Biochemist: The target is the TadE-like domain-containing protein from Pedococcus bigeumensis.

Target sequence: MLLMLIGGVIDFGNLYYNQLILSNAARDGVRLIASNSTASPAWTQAYIQQRITNSASPIVVSSAATSWTCTSGSSVTVTVTRSTAFKWTVLGMVPGLPTPTPTGKVQIACS

Starting binder: LIEKLKAAIEELKNAKTKDEIISAFIKTTYLLAEYIDEINDADDDESEEEPLEELKEVLEEFTEAVLEIIANQ

Structural biologist: All structures and outcomes here are computed rather than measured, with each effect judged by comparing predicted interfaces.

Biochemist: The first variant gives the binder phenylalanine in place of Tyr30, valine in place of Ile36 and glycine in place of Asp45. Is predicted binding up, down or flat?

Structural biologist: Up, so this becomes the reference, the design to beat. Phe30, in the binder's second helix, keeps the target's Leu97 and Pro98 and adds Gly96; that nonpolar loop may prefer a ring without a hydroxyl. Val36 retains the target's Leu15 and Pro100, while Gly45 grazes a target strand. No mutation earns the credit alone.

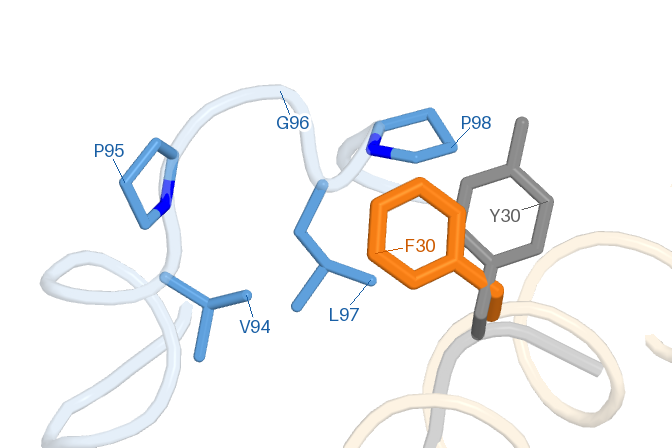
Phenylalanine in place of Tyr30 beside target residues Val94 to Pro98, with old side chains gray, new ones orange and the target blue. Each close-up shows one of several predicted models, with close polar atoms joined by dashes; a bond that most other predictions lack is treated as absent in the text.

Biochemist: Is complex formation predicted to be favoured by leucine in place of Phe25, tyrosine in place of Phe30 and valine in place of Asp43?

Structural biologist: Strongly disfavoured, with no reliable placement of the binder. In the reference, Phe25 lies against the target's Met4, Leu5, Gly8 and Leu91. Leucine may underfill that patch, though the other mutations could contribute.

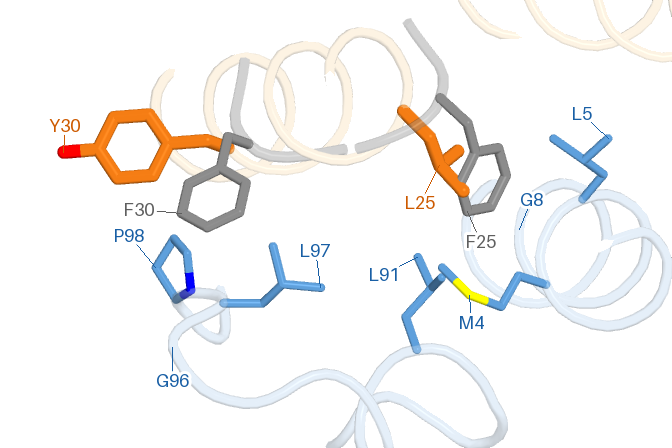
Leucine in place of Phe25 and tyrosine in place of Phe30, with target Met4, Leu5, Leu91 and Leu97.

Biochemist: Good or bad for modelled binding: alanine in place of Glu48, phenylalanine in place of Lys56 and lysine in place of Leu59?

Structural biologist: Neither, so the reference stays. In the third helix, Ala48 loses a hydrogen bond to the target's Ser23. Phe56 still meets the target's Tyr16, and Lys59 keeps its Phe12 and Tyr16 and adds Gly13, perhaps because lysine's hydrocarbon stem can substitute for leucine.

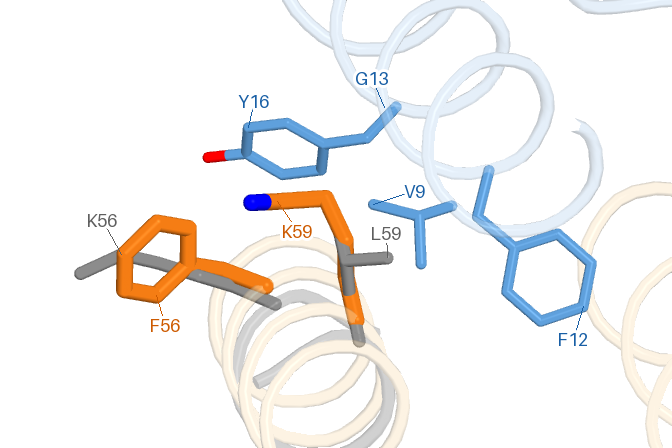
Lysine in place of Leu59 and phenylalanine in place of Lys56, near target Phe12, Gly13 and Tyr16.

Biochemist: Should I expect valine in place of Ile21 and methionine in place of Phe25 to leave binding intact, or change it?

Structural biologist: Expect a large change for the worse, with no dependable pose. Both original side chains touch the target's Leu5. Shortening one and removing the other's ring plausibly loosens that hydrophobic cluster.

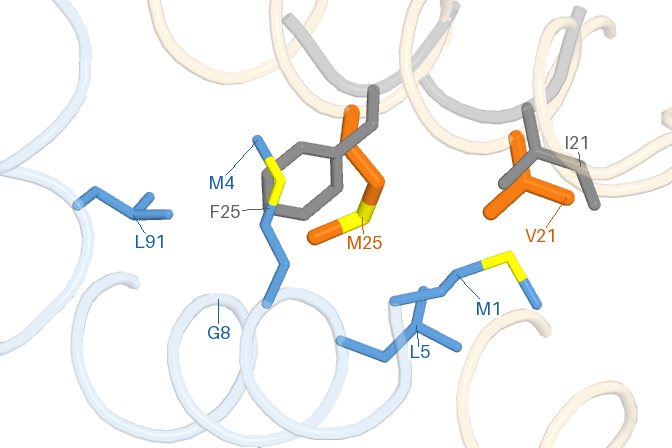
Methionine in place of Phe25 and valine in place of Ile21, near target Met1, Met4, Leu5 and Leu91.

Biochemist: Does tryptophan in place of Val66 weaken or strengthen predicted binding?

Structural biologist: It weakens it greatly, leaving the pose uncertain. Val66, in the third helix, sits against the target's Leu5 and Val9, where there is probably no room for an indole.

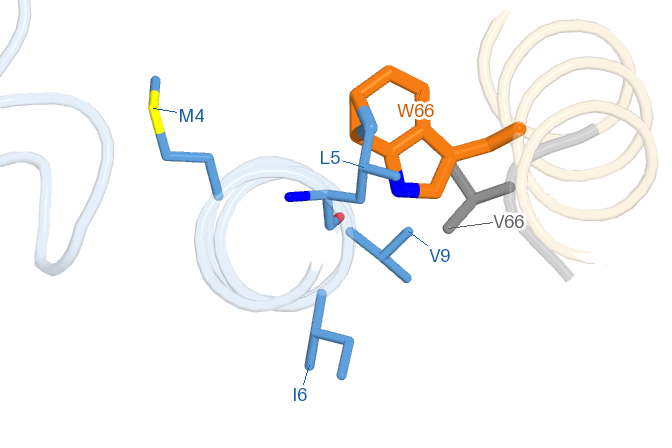
Tryptophan in place of Val66, near target Leu5, Ile6 and Val9.

Biochemist: Up, down or flat in the prediction: aspartate in place of Lys18, histidine in place of Glu48 and valine in place of Ile70?

Structural biologist: Up, and all three carry forward. His48 trades the hydrogen bond with the target's Ser23 for contact with its Lys105. Asp18 and Val70 keep the target's Met1 and Ile6, respectively, and the binder's Ile22 and Gln73 gain contacts in that region. Which mutation matters most is unresolved.

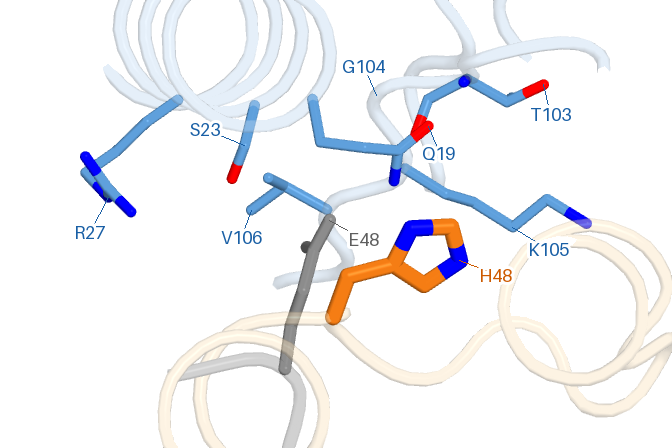
Histidine in place of Glu48, near target Ser23, Arg27 and Lys105.

Biochemist: Is the modelled complex favoured or disfavoured by tyrosine in place of Phe30 on its own?

Structural biologist: Disfavoured. The tyrosine hydrogen-bonds to the backbone of the target's Pro95 but loses its Val94 and Pro98. That bond apparently cannot repay the lost nonpolar contact, so Phe30 stays.

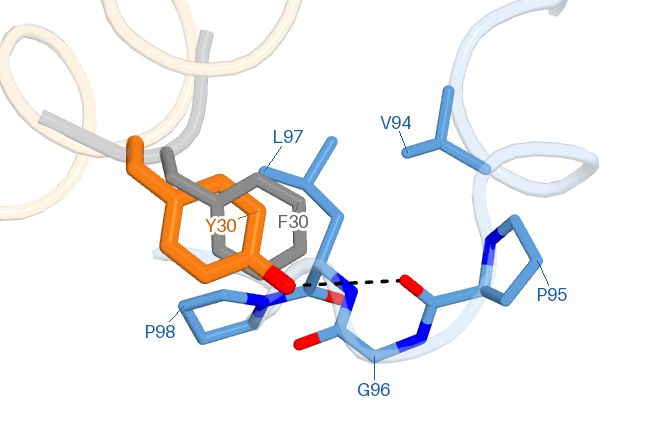
Tyrosine in place of Phe30, beside target residues Val94 to Pro98.

Biochemist: Are glutamate in place of Asp18, phenylalanine in place of Leu59 and alanine in place of Val66 good or bad for predicted binding?

Structural biologist: Bad. Glu18 keeps the target's Met1, but Phe59 exchanges its Tyr16 for Gly13, and Ala66 scarcely reaches its Leu5 and Val9. Together with the tryptophan result, this suggests that binder position 66 suits a medium size, although alanine is not tested alone.

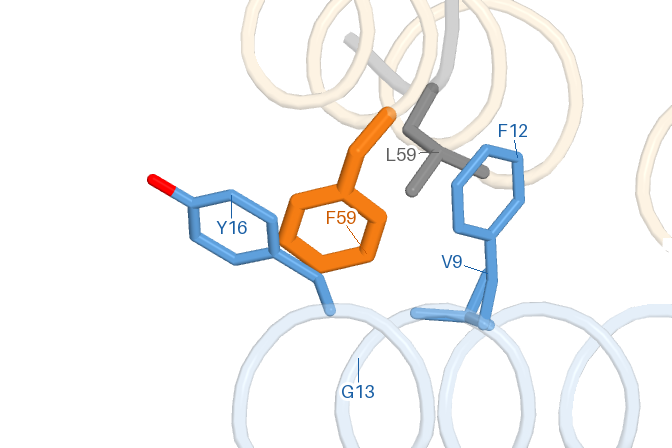
Phenylalanine in place of Leu59, near target Phe12, Gly13 and Tyr16.

Biochemist: Should I expect leucine in place of Val58 to leave binding intact?

Structural biologist: Expect a change for the better, and Leu58 joins the reference. Neither side chain touches the target consistently, so the contacts don't explain it. Leucine's greater helix propensity might steady the third helix.

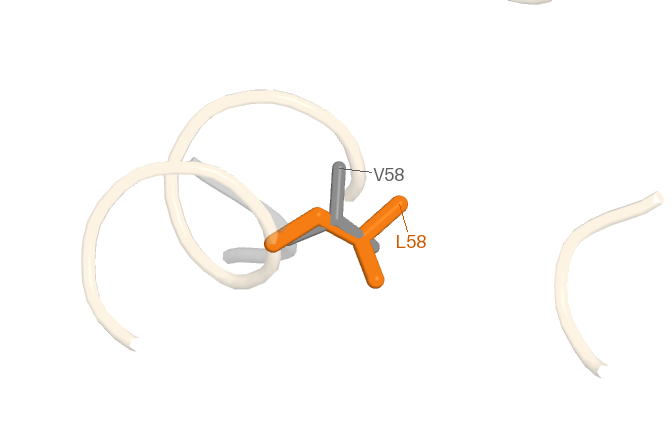
Leucine in place of Val58, with no target residue close enough to draw.

Biochemist: Do valine in place of Thr29 and aspartate in place of Gly45 weaken or strengthen modelled binding?

Structural biologist: They strengthen it, and both are kept. Valine has threonine's shape without the hydroxyl, which should suit the same hydrophobic partners, the target's Phe12 and Leu91. The restored Asp45, in the binder's loop, makes a backbone hydrogen bond to the target's Gln107. Either could be responsible.

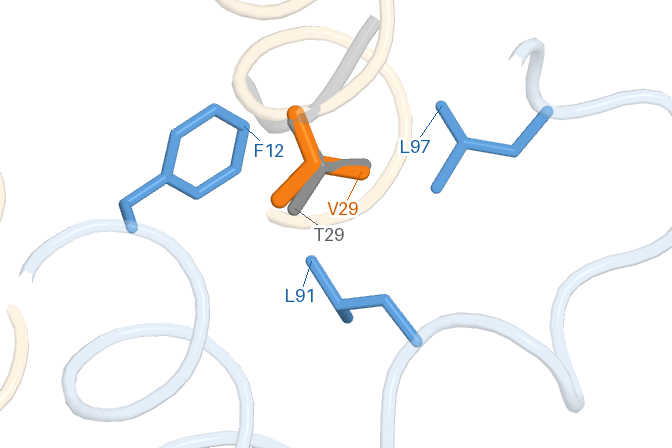
Valine in place of Thr29, near target Phe12, Leu91 and Leu97.

Biochemist: With aspartate in place of Ile21, glutamate in place of Val36 and phenylalanine in place of Val70, is predicted binding up, down or flat?

Structural biologist: Far down, without a trustworthy pose. Ile21 covers the target's Met1 and Leu5, and Val36 its Leu15 and Pro100, so burying carboxylates there is probably costly. Phe70 may also crowd the target's Ile6.

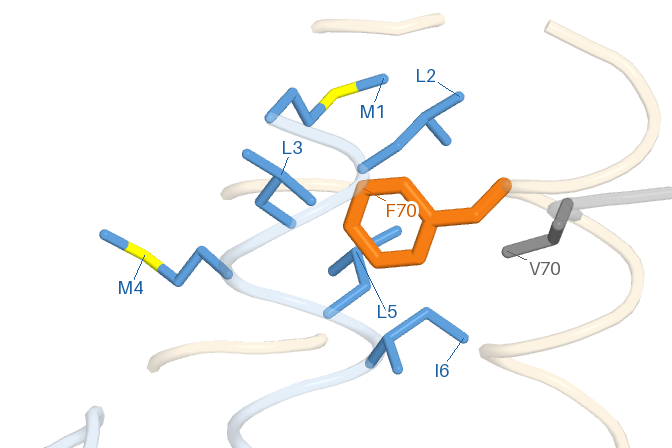
Phenylalanine in place of Val70, with the variant laid onto the earlier design's pose, beside target residues Met1 to Ile6.

Biochemist: Do the predictions favour complex formation with phenylalanine in place of Ala33, threonine in place of Asp44 and tyrosine in place of Leu52?

Structural biologist: They disfavour it. Phe33 presses on the target's Leu97, Pro98 and Pro100, which alanine only skims. Tyr52 adds a hydrogen bond to the target's Gln19, and Thr44 shifts its backbone bonding from the target's Lys105 to Gln107. But the binder's Phe30 and Val36 lose their proline contacts, so the new ring may displace its neighbours.

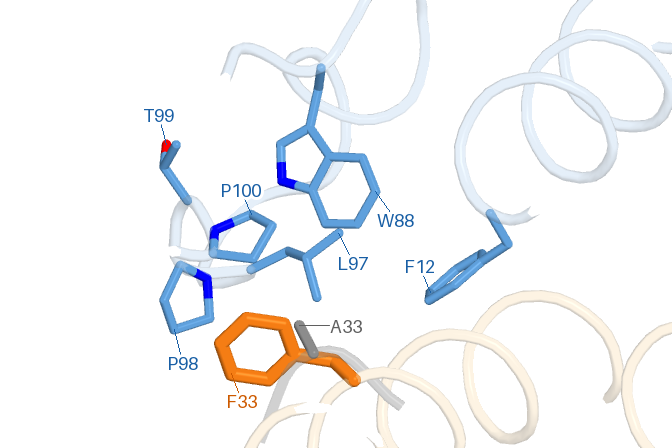
Phenylalanine in place of Ala33, near target Trp88, Leu97, Pro98 and Pro100.

Biochemist: Good or bad for computed binding: threonine in place of Phe25, methionine in place of Leu32 and glutamate in place of Asp43?

Structural biologist: Very bad. Thr25 hardly reaches the target's Met4 and Leu5 and loses its Leu91. Met32 keeps the target's Phe12, and Glu43 gains a backbone hydrogen bond to its Lys105. Every variant lacking Phe25 fares much worse, which implicates the ring, though each carries other mutations.

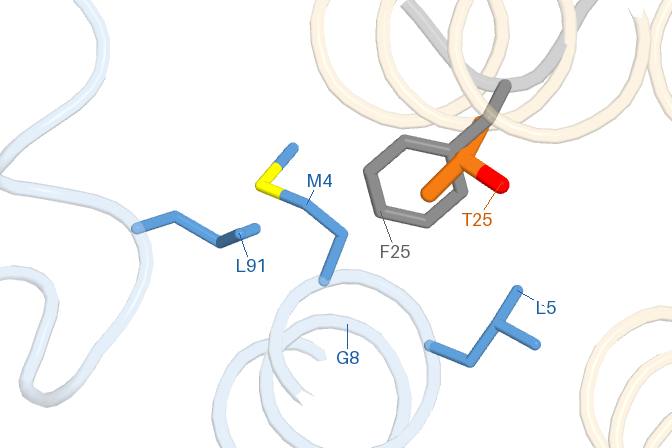
Threonine in place of Phe25, near target Met4, Leu5, Gly8 and Leu91.

Biochemist: Should I expect glutamine in place of Asp44 to change binding?

Structural biologist: Expect it to stay about intact, so the reference stands. Gln44 still bonds to the target's Lys105 and adds hydrogen bonds to its Arg27 and Gln107, while the binder's Asp45 and Ser47 lose theirs to Gln107. The loop seems to swap equivalent interactions.

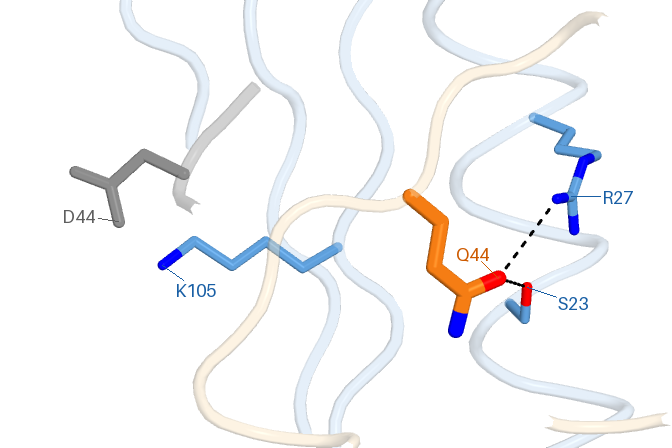
Glutamine in place of Asp44, with the old binder laid onto the new pose, near target Ser23, Arg27 and Lys105.

Biochemist: Is binding predicted to weaken or strengthen with leucine in place of Ile26, glutamate in place of Ala33 and glycine in place of Lys56?

Structural biologist: Strengthen, giving a new reference. Leu26 keeps the target's Val94. Glu33 rests against the target's Leu97 and Pro98, perhaps through its methylenes with the charge exposed, and the binder's Val29 also reaches Leu97. Gly56 nearly abandons the target's Tyr16, suggesting that contact is dispensable. The individual contributions remain unknown.

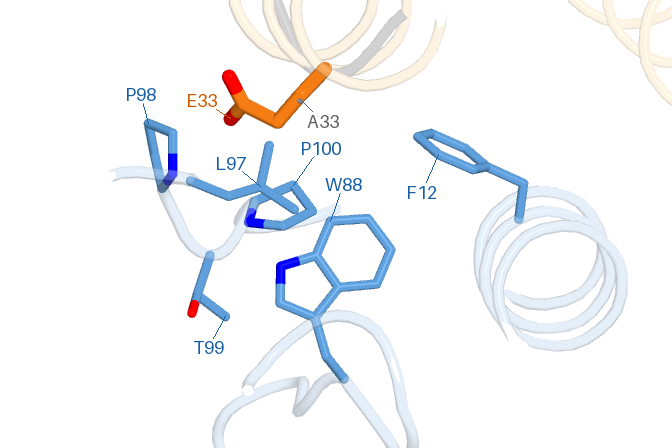
Glutamate in place of Ala33, near target Trp88, Leu97, Pro98 and Pro100.

Biochemist: Up, down or flat for modelled binding: glycine in place of Asp45 and glutamate in place of Ser47?

Structural biologist: Flat, so neither is kept. Gly45 gives up backbone hydrogen bonds to the target's Thr77 and Gln107. Glu47 keeps the target's Val106 but loses its own bond to Gln107. These loop bonds appear to matter little.

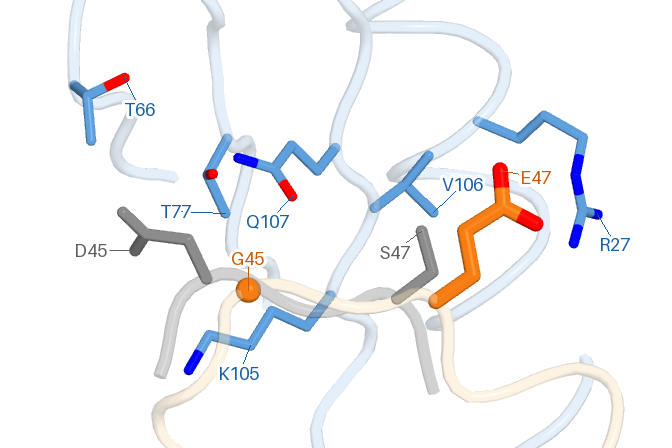
Glutamate in place of Ser47 and glycine in place of Asp45, near target Thr77, Val106 and Gln107.

Biochemist: Is the predicted complex favoured or disfavoured by phenylalanine in place of Leu32, methionine in place of Leu52 and methionine in place of Leu67?

Structural biologist: Heavily disfavoured. Phe32 still meets the target's Phe12, Met52 extends from its Gln19 to Tyr16 and Leu20, and Met67 loses a faint contact with its Ile6. The binder's loop loses backbone bonds to the target's Lys105, but the contacts don't account for so large a drop.

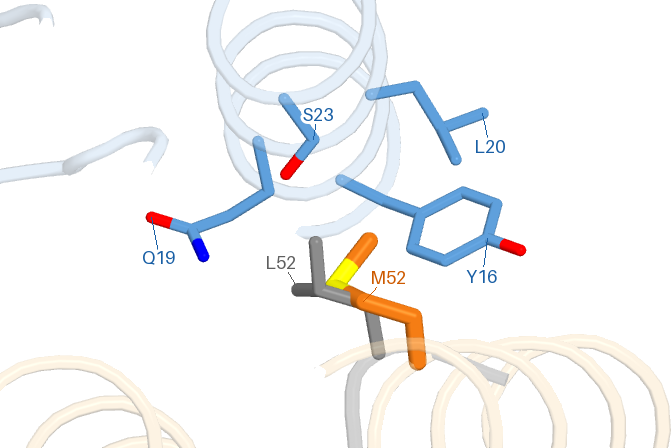
Methionine in place of Leu52, near target Tyr16, Gln19, Leu20 and Ser23.

Biochemist: Which design comes out best overall?

Structural biologist: The reference that gained Leu26, Glu33 and Gly56. It is predicted to bind far better than the start, with a confidently modelled interface.

Final binder: LIEKLKAAIEELKNAKTDDEIISAFLKTVFLLEEYVDEINDADDDESHEEPLEELGELLEEFTEAVLEIVANQ

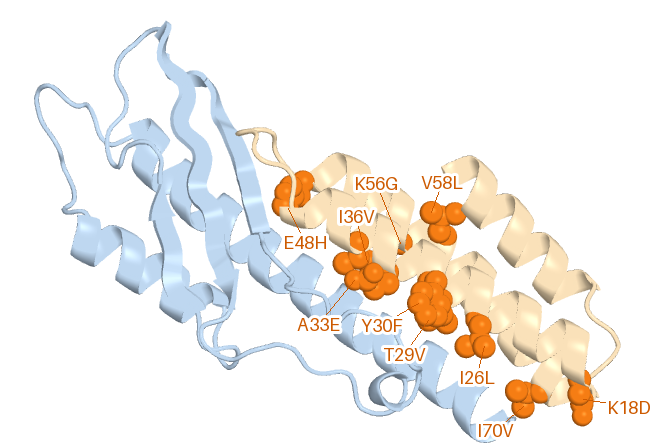
The whole final complex, with the target pale blue, the binder pale orange and side chains that differ from the start as orange spheres.

Biochemist: What does this target want from a binder?

Structural biologist: The predictions favour a fitted hydrophobic face along the target's helix from Met1 to Tyr16. On the binder, that means aromatic Phe25, aliphatic Ile21, Val29, Leu32 and Val36, and compact Val66 and Val70, with Leu55, Leu59 and Phe62 completing the face. Phenylalanine suits the target's Val94 to Leu97 loop better than tyrosine at binder position 30, and Leu58 helps without direct contact.

The binder's Asn40 and following loop supply hydrogen bonds, mainly to the target from Thr103 to Gln107, but that loop tolerates change and extra bonds need not help. The predictions argue against tryptophan at binder position 66 and, less directly because the mutations come in groups, against replacing Phe25, charging positions 21 and 36, or putting rings at 32, 33 and 70.